The target is a bacterial glutathione-specific gamma-glutamylcyclotransferase.

Target sequence: MKLTRESLLDGTFHAAVRSSLGPGVRVVTHAERAAQVEAFLARAPRRGRIWVFGFGSLIWNPAFRFVERRTARIHGFHRRFCLWARAGRGSPERPGLMLSLEPGGSCAGVAYRLAWRAAPIELDLIWRREMFTMAYRPVWTTAYTSKGPEPALAFSVNRQHERYAPGLAEAEVARLLATGSGPMGRCCDYLFDTVEHLRQLGIRDRRLESLEARVMAHGALRRAALRPARPPARAARASSRGPRRSR

Starting minibinder sequence: MKKRKELQRVYEIFVKFLDLLVELLEEAGFEVLGIPAFMDEETLTIEARVRIRSRATGEEYEIRIRVER

The two are predicted to dock like this:
């Protein structure tokens, strides 16, 4: 299932995600979402402008409409793989990890400005996407954009959520990214797409680049690249080597 | 206008300075909680409040930095 504006609006994305979640996993109702958006906007540091900070998939797939996009940096948060992914880019049998903002440090990404009149609609869409299981916590922060500081919505990790994965060793993070897979595809491709889009923006994230290198070199990916293509038509099924991936 | 171009140049330097300051603070054992800021193009001022917490003691501090002509 692809995450698109249409699939968020018509509910088909969440229906697919809910079907892959186990029974008893709590999701946010429409009434709860509306109340959360209203409460968050009541705490806005400035009226008339709403910026949204993207640190991961929002960089290349915002799905919401915006009128301006700038590169930006926030302080007090850094980008980290610290949420379990057992749906989407992971599954119960092949779990992965998802990015979040975690307190401390700084993070470079993009800031999107919403048209003021459209903000209720676009924020509702963003909440559908980001707050579905409450694994994130919305915060107001300052985005240091290319044209000056702006108040911005960012999604930090909800450290109280069952998906929060603190304290994983770097090798274990690399393994989970290398092996994680679900209905939206491989977890490693999520990492590779993130690094590539950051690079295209001129943003250097040394932690992610280091992690990318470790994941690309991971034995699970190398062994998968060597798997046989198919057995011969007349012979009993046999393992054969596929092309070796060059790196 | 030369004033807008100069303010933009000062802002770009200020952003780089904040990046370095955050790195130093985190390395020194302080958690950076955020840096709210105000920028006034008419007065050519930038004010930022660097909010920090000591990891060792839990004490919170605020470093105020002002760029003005």
């Amino acid at each position: 299932m692809k995450l698109t504006r249409e699939s968020l609006l018509d509910g088909t994305f969440h229906a697919a995600v809910r079907s892959s979640l186990g029974p008893g996993v709590r999701v946010v109702t429409h009434a709860e979402r509306a109340a959360q958006v209203e409460a968050f906007l009541a705490r806005a540091p400035r009226r008339g402008r709403i910026w949204v900070f993207g640190f991961g998939s929002l960089i290349w797939n915002p799905a919401f409409r915006f009128v301006e996009r700038r590169t930006a940096r926030i302080h007090g948060f850094h980008r980290r793989f610290c949420l379990w992914a057992r749906a989407g880019r992971g599954s119960p049998e092949r779990p992965g990890l998802m990015l979040s903002l975690e307190p401390g440090g700084s993070c470079a990404g993009v800031a999107y400005r919403l048209a003021w009149r459209a903000a209720p609609i676009e924020l509702d869409l963003i909440w559908r996407r980001e707050m579905f299981t409450m694994a994130y916590r919305p915060v107001w922060t300052t985005a240091y954009t290319s044209k000056g500081p702006e108040p911005a919505l960012a999604f930090s990790v909800n450290r109280q959520h069952e998906r929060y994965a603190p304290g994983l060793a770097e090798a274990e993070v690399a393994r989970l990214l290398a092996t994680g897979s679900g209905p939206m595809g491989r977890c490693c491709d999520y990492l590779f797409d993130t690094v590539e889009h950051l690079r295209q923006l001129g943003i250097r994230d040394r932690r992610l680049e280091s992690l990318e290198a470790r994941v690309m070199a991971h034995g699970a990916l190398r062994r998968a690249a060597l798997r046989p293509a198919r057995p011969p038509a007349r012979a009993a099924r046999a393992s054969s080597r596929g092309p070796r991936r060059s790196r | 206008m030369k004033k807008r171009k100069e303010l933009q140049r000062v802002y770009e330097i200020f952003v780089k300075f904040l990046d370095l300051l955050v790195e130093l603070l985190e390395e020194a054992g302080f958690e950076v909680l955020g840096i709210p800021a105000f920028m006034d193009e008419e007065t050519l001022t930038i004010e930022a409040r660097v909010r920090i917490r000591s990891r060792a003691t839990g004490e919170e501090y605020e470093i105020r930095i002002r760029v003005e002509r």

Every structure and outcome here comes from computational prediction, and no binding was measured.

## Round 1: F38R

What happens when Phe38, on the binder's second strand, becomes arginine?

Result: F38R is predicted to strengthen binding, and this variant becomes the reference, the design on which further mutations are made. Phe38 has no stable contact with the target, and Arg38 only grazes target Pro149, while binder Val15 loses its packing on target Tyr144. These contacts do not explain the gain.

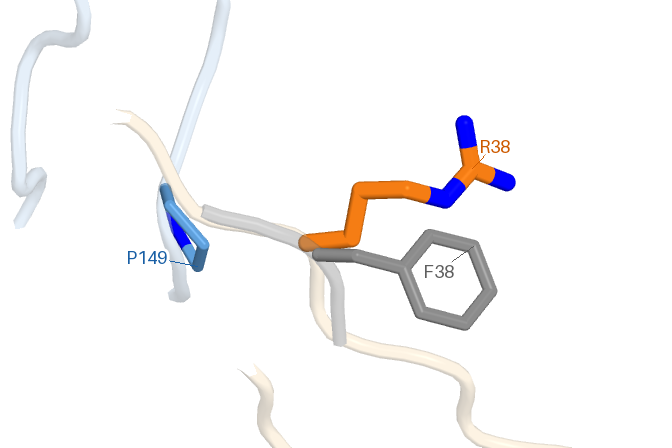
F38R near target Pro149, with the old side chain gray, the new one orange and the target's residues blue. Dashes in these pictures mark polar contacts in a single prediction; some don't hold up in repeat predictions, and the text doesn't count them.

## Round 2: A37L

How does leucine fare in place of the neighboring binder residue, Ala37?

Result: A37L is predicted to weaken binding, so the reference keeps alanine. Both side chains rest on target Tyr144 and Pro149, but with leucine the binder's first helix loses contacts with target Arg73, His75 and Gly105. The extra bulk may nudge the binder aside, at a cost that a new backbone hydrogen bond between binder Val32 and target Gly105 does not repay.

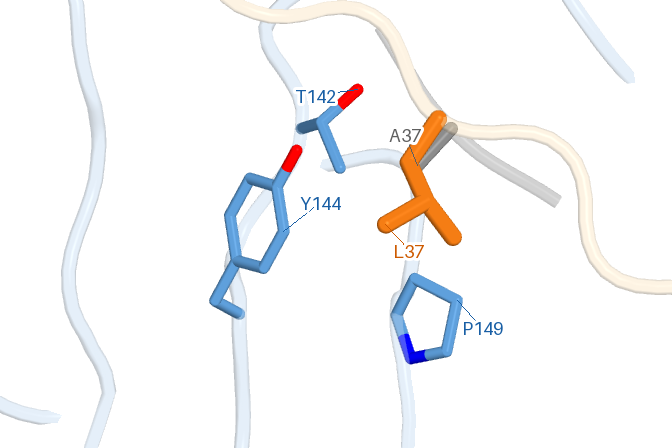
A37L beside target Thr142, Tyr144 and Pro149.

## Round 3: G34N

Does it matter if Gly34, on the binder's first strand, becomes asparagine?

Result: G34N leaves predicted binding about the same and is not kept. Glycine brushes target His75 and Gly76, and asparagine brushes only His75, so the added amide appears to find no useful partner.

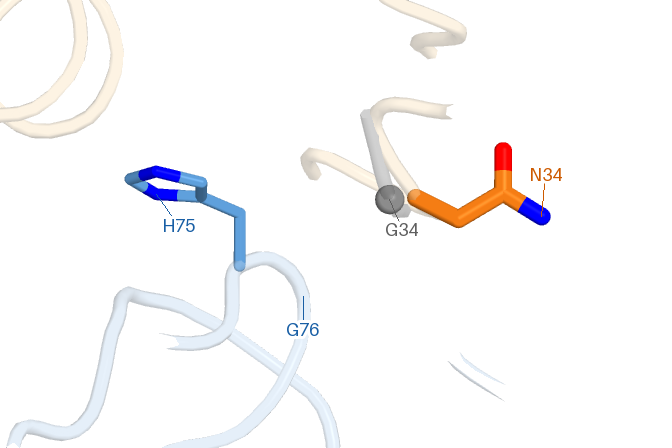
G34N with target His75 and Gly76.

## Round 4: A37I

What does isoleucine do at binder position 37?

Result: A37I is predicted to weaken binding greatly, and the reference stands. Ala37 lies against target Tyr144 and Pro149, whereas the variant cannot be placed reliably on the target. A side chain that branches so near the backbone may be hard to fit here.

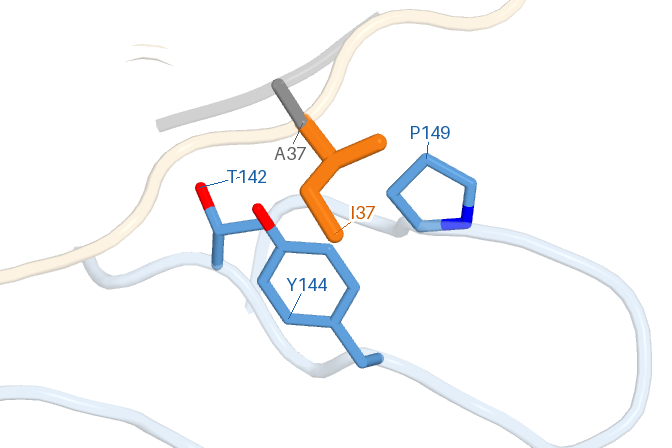
A37I laid onto the reference pose, with target Thr142, Tyr144 and Pro149.

## Round 5: E26S

What follows from shortening Glu26, on the binder's first helix, to serine?

Result: Predicted binding is essentially unchanged by E26S, and the reference keeps glutamate. Glu26 touches target Gly105 and hydrogen-bonds to its backbone. Ser26 makes no lasting contact, and binder Val22 also leaves target His75, which suggests that these interactions add little on balance.

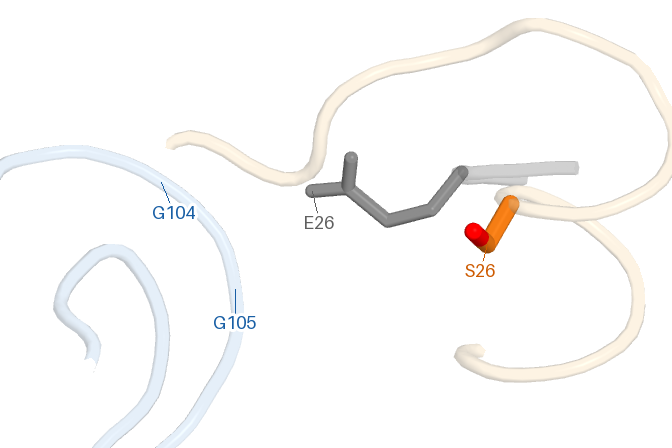
E26S near target Gly104 and Gly105.

## Round 6: E31L

What if Glu31, on the binder's first strand, trades its charge for leucine's hydrocarbon?

Result: E31L is predicted to strengthen binding and joins F38R in the reference. Either residue only skims target Pro103 and Gly104, but binder Val15 now regains target Tyr144, and binder Glu26 settles against Gly104. The benefit may be indirect, perhaps owing more to removing the charge than to any packing by leucine.

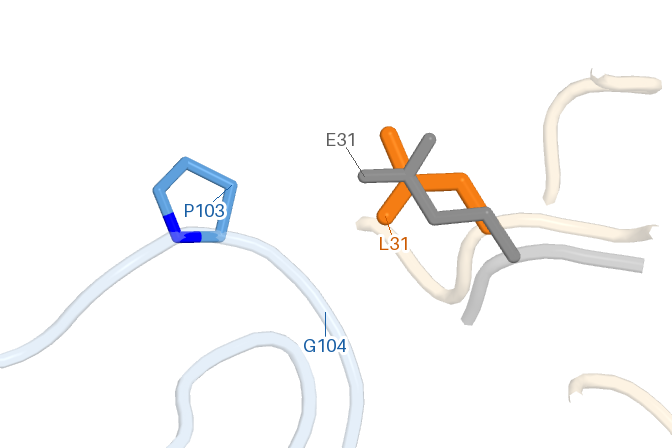
E31L beside target Pro103 and Gly104.

## Round 7: Y11A

How does the binder respond when Tyr11, on its first helix, becomes alanine?

Result: Y11A is predicted to weaken binding and is set aside. Tyr11 lies across target Tyr144, Gly148 and Pro149 and hydrogen-bonds to the backbone of Thr145, while alanine scarcely reaches Lys147 and Gly148. Other contacts along the helix rearrange, apparently without making up for the missing ring and hydroxyl.

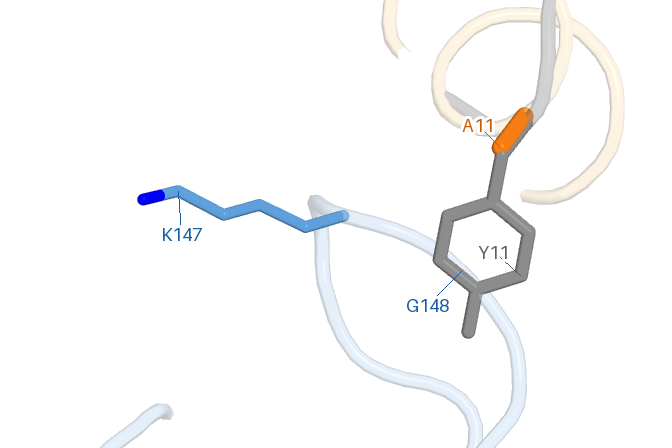
Y11A with target Lys147 and Gly148, the old binder laid onto the new pose.

## Round 8: L18K and L31S

What comes of putting lysine at binder helix position 18 and serine at strand position 31?

Result: Together, L18K and L31S make little difference to predicted binding, and neither is kept. Like leucine, Lys18 leans on target Tyr144, and it adds a hydrogen bond to His75. Ser31 gives up the faint contact with target Pro103 and Gly104, and binder Asp19 loses its salt bridge to target Arg73. Gains and losses may cancel, but the mutations cannot be judged separately.

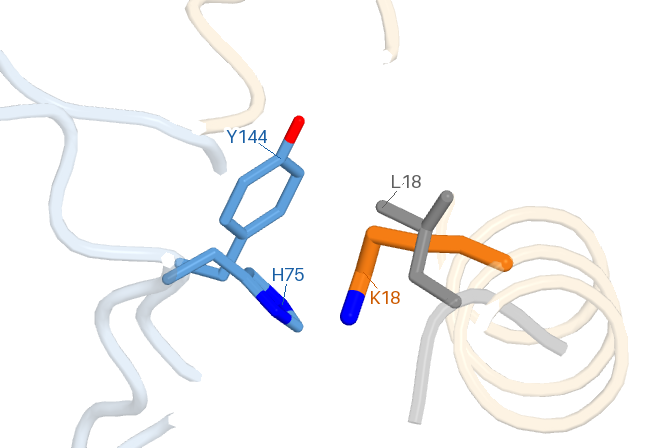
L18K with target His75 and Tyr144.

## Round 9: V15P and L33I

What happens with proline replacing Val15 in the binder's helix and isoleucine replacing Leu33 in its first strand?

Result: V15P with L33I is predicted to weaken binding sharply, so the reference stays. The binder adopts a different pose: position 15 moves from target Tyr144 to Gly105 and Ser106, and position 33 from the fringe of His75 and Gly76 to Arg137. Proline lacks the backbone amide hydrogen that a helix uses, making it a plausible cause, though it is not tested alone.

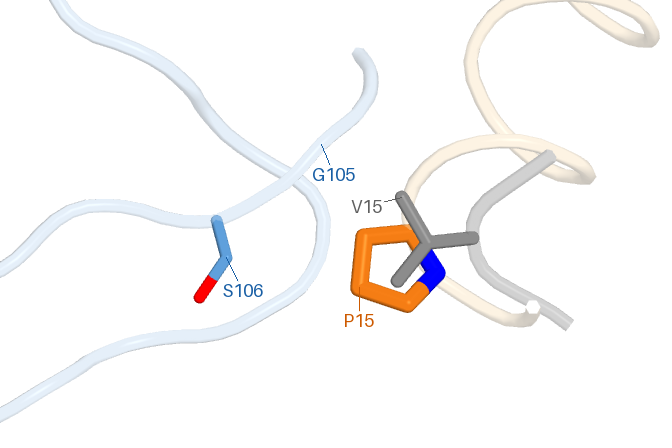
V15P with target Gly105 and Ser106, the old binder laid onto the new pose.

## Round 10: L18I and I35A

How does the binder fare with isoleucine at helix position 18 and alanine at loop position 35?

Result: The pair L18I and I35A is predicted to weaken binding greatly and is dropped. In the reference, Leu18 meets target Tyr144, while Ile35 nestles against His75 and Tyr144 and hydrogen-bonds to the latter through its own backbone. The variant has no dependable pose. Lost hydrophobic packing at position 35 could be responsible, but L18I may contribute.

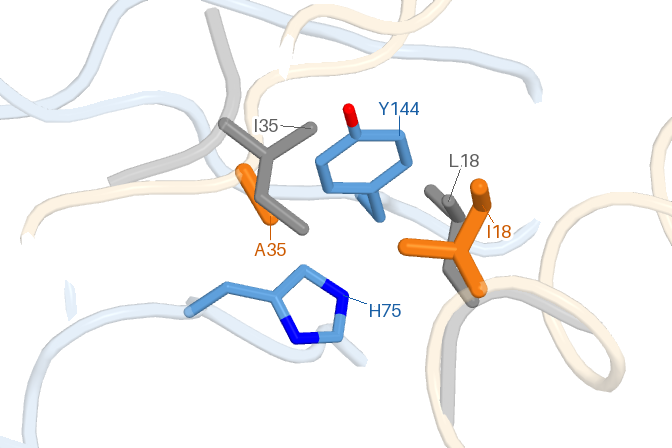
I35A and L18I laid onto the reference pose, with target His75 and Tyr144.

## Round 11: L18S

What does serine do in place of binder Leu18?

Result: With L18S, predicted binding holds roughly steady, and the reference retains leucine. Ser18 exchanges leucine's contact with target Tyr144 for packing and a hydrogen bond with His75. Binder Phe14 now reaches Tyr144, which may compensate.

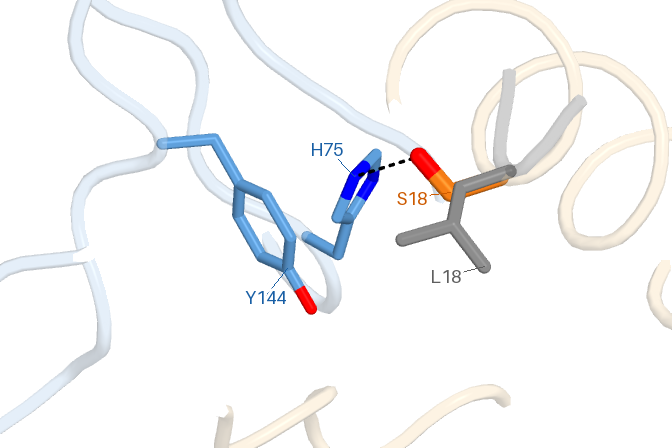
L18S beside target His75 and Tyr144.

## Round 12: Q8D

What if Gln8, early in the binder's helix, becomes aspartate?

Result: Q8D is predicted to weaken binding, so glutamine stays. Gln8 hydrogen-bonds to the backbone of target Ser146, whereas Asp8 finds no consistent partner. Aspartate is shorter and lacks glutamine's hydrogen-bond donor, and either difference could explain the loss.

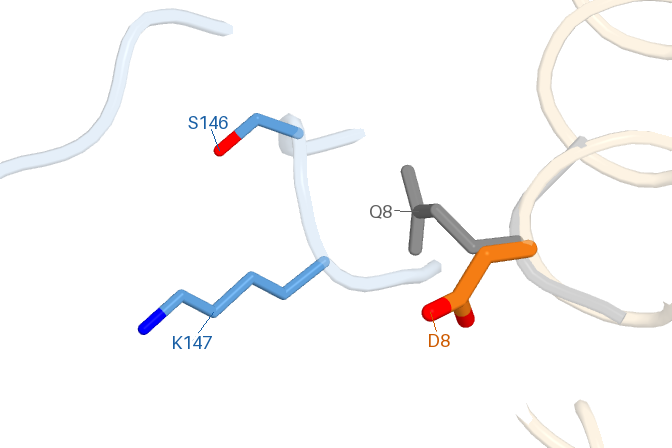
Q8D near target Ser146 and Lys147.

## Round 13: A37R

How does a long, flexible arginine behave at binder position 37?

Result: A37R is predicted to weaken binding severely and is not adopted. Alanine sits against target Tyr144 and Pro149, but with arginine the binder's placement is too uncertain to read contacts from. As with leucine and isoleucine, crowding is the likely reason.

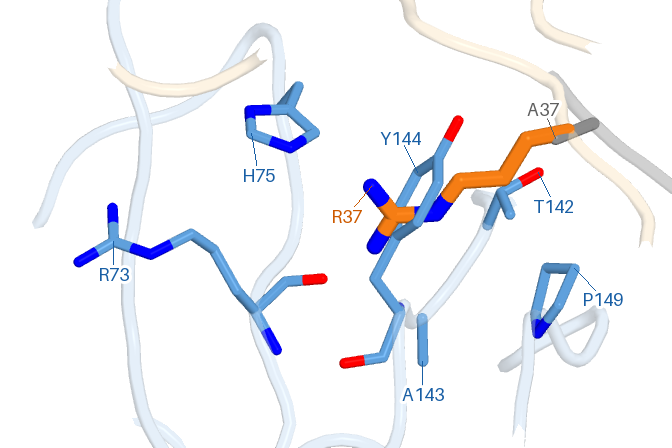
A37R laid onto the reference pose, among target residues including Thr142, Tyr144 and Pro149.

## Round 14: E12K and A37G

What happens when Glu12 on the binder's helix becomes lysine and Ala37 becomes glycine?

Result: E12K and A37G together are predicted to strengthen binding, and both enter the reference. Unlike Glu12, which has no regular contact, Lys12 lightly touches target Ser146. Gly37 gives up alanine's packing and forms a backbone hydrogen bond to target Thr142. Binder Gln8 moves its hydrogen bond from the backbone of target Ser146 to that of Lys147, a residue that binder Tyr11 now contacts too. Glycine may let the strand approach more closely, but neither mutation can be credited alone.

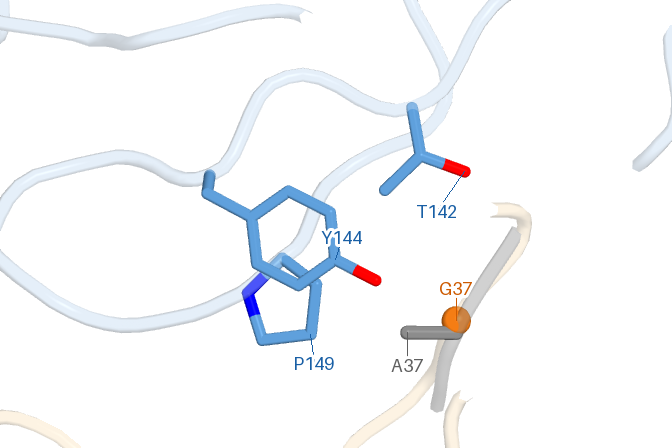
A37G with target Thr142, Tyr144 and Pro149.

## Round 15: G37I

With Lys12 and Leu31 now in the binder, what does isoleucine do at position 37?

Result: G37I is predicted to weaken binding by a wide margin, so glycine remains. Ile37 presses on target Tyr144 and Pro149, but the hydrogen bond to Thr142 disappears, and binder Val15, Asp19 and Val22 lose packing on target Tyr144, Arg73 and His75, respectively. Bulk here seems to lever the helix away.

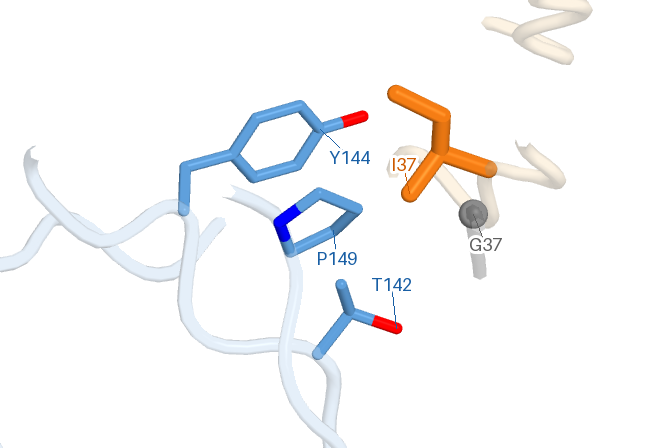
G37I beside target Thr142, Tyr144 and Pro149.

## Round 16: Y11E and L33A

What follows when binder Tyr11 becomes glutamate and Leu33 becomes alanine?

Result: Combining Y11E and L33A is predicted to weaken binding greatly, and the reference is unchanged. Tyr11 spans target Tyr144, Lys147, Gly148 and Pro149, while Leu33 only brushes His75 and Gly76. No trustworthy pose emerges for the variant. Losing the ring probably matters, as round 7 suggests, though the share due to L33A is unknown.

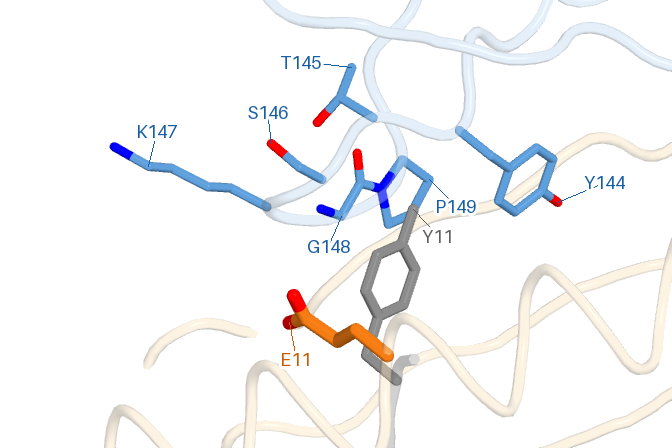
Y11E with target residues Tyr144 through Pro149.

## The final design

The best design is the reference from round 14, which carries E12K, E31L, A37G and F38R. Together these mutations are predicted to strengthen binding greatly over the start.

Final sequence: MKKRKELQRVYKIFVKFLDLLVELLEEAGFLVLGIPGRMDEETLTIEARVRIRSRATGEEYEIRIRVER

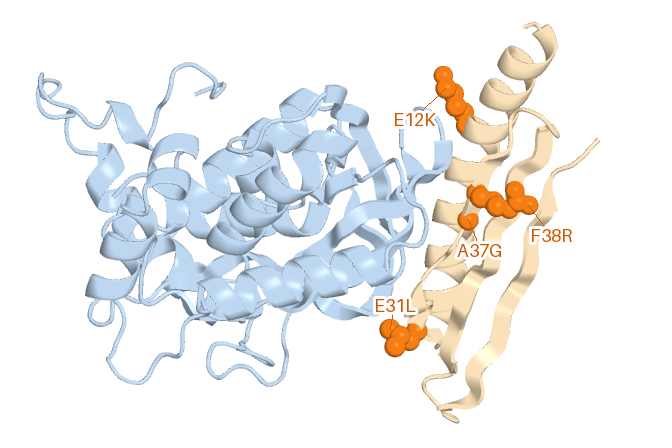
The final complex, with the target pale blue, the binder pale orange and the side chains that differ from the start as orange spheres.

## What this target wants

The predictions favor a binder that surrounds target Tyr144 and Pro149 with aromatic and hydrophobic side chains. Binder Tyr11 has the clearest support, and Val15, Ile35 and Met39 add packing, though none of them is tested alone. At binder position 8, glutamine, which can hydrogen-bond to the backbone of the target's Ser146–Lys147 loop, is preferred to aspartate.

Binder position 37 is best kept tiny, as alanine or, alongside Lys12, glycine. Arg38 and Leu31 are also favored despite little direct contact. Positions 18, 26 and 34 tolerate the polar replacements tried, and the salt bridge from binder Asp19 to target Arg73 may be dispensable.

The predictions argue against bulk at binder position 37 and against removing the ring at 11. Less certainly, because the mutations come in pairs, they also disfavor proline at 15 and trimming Ile35.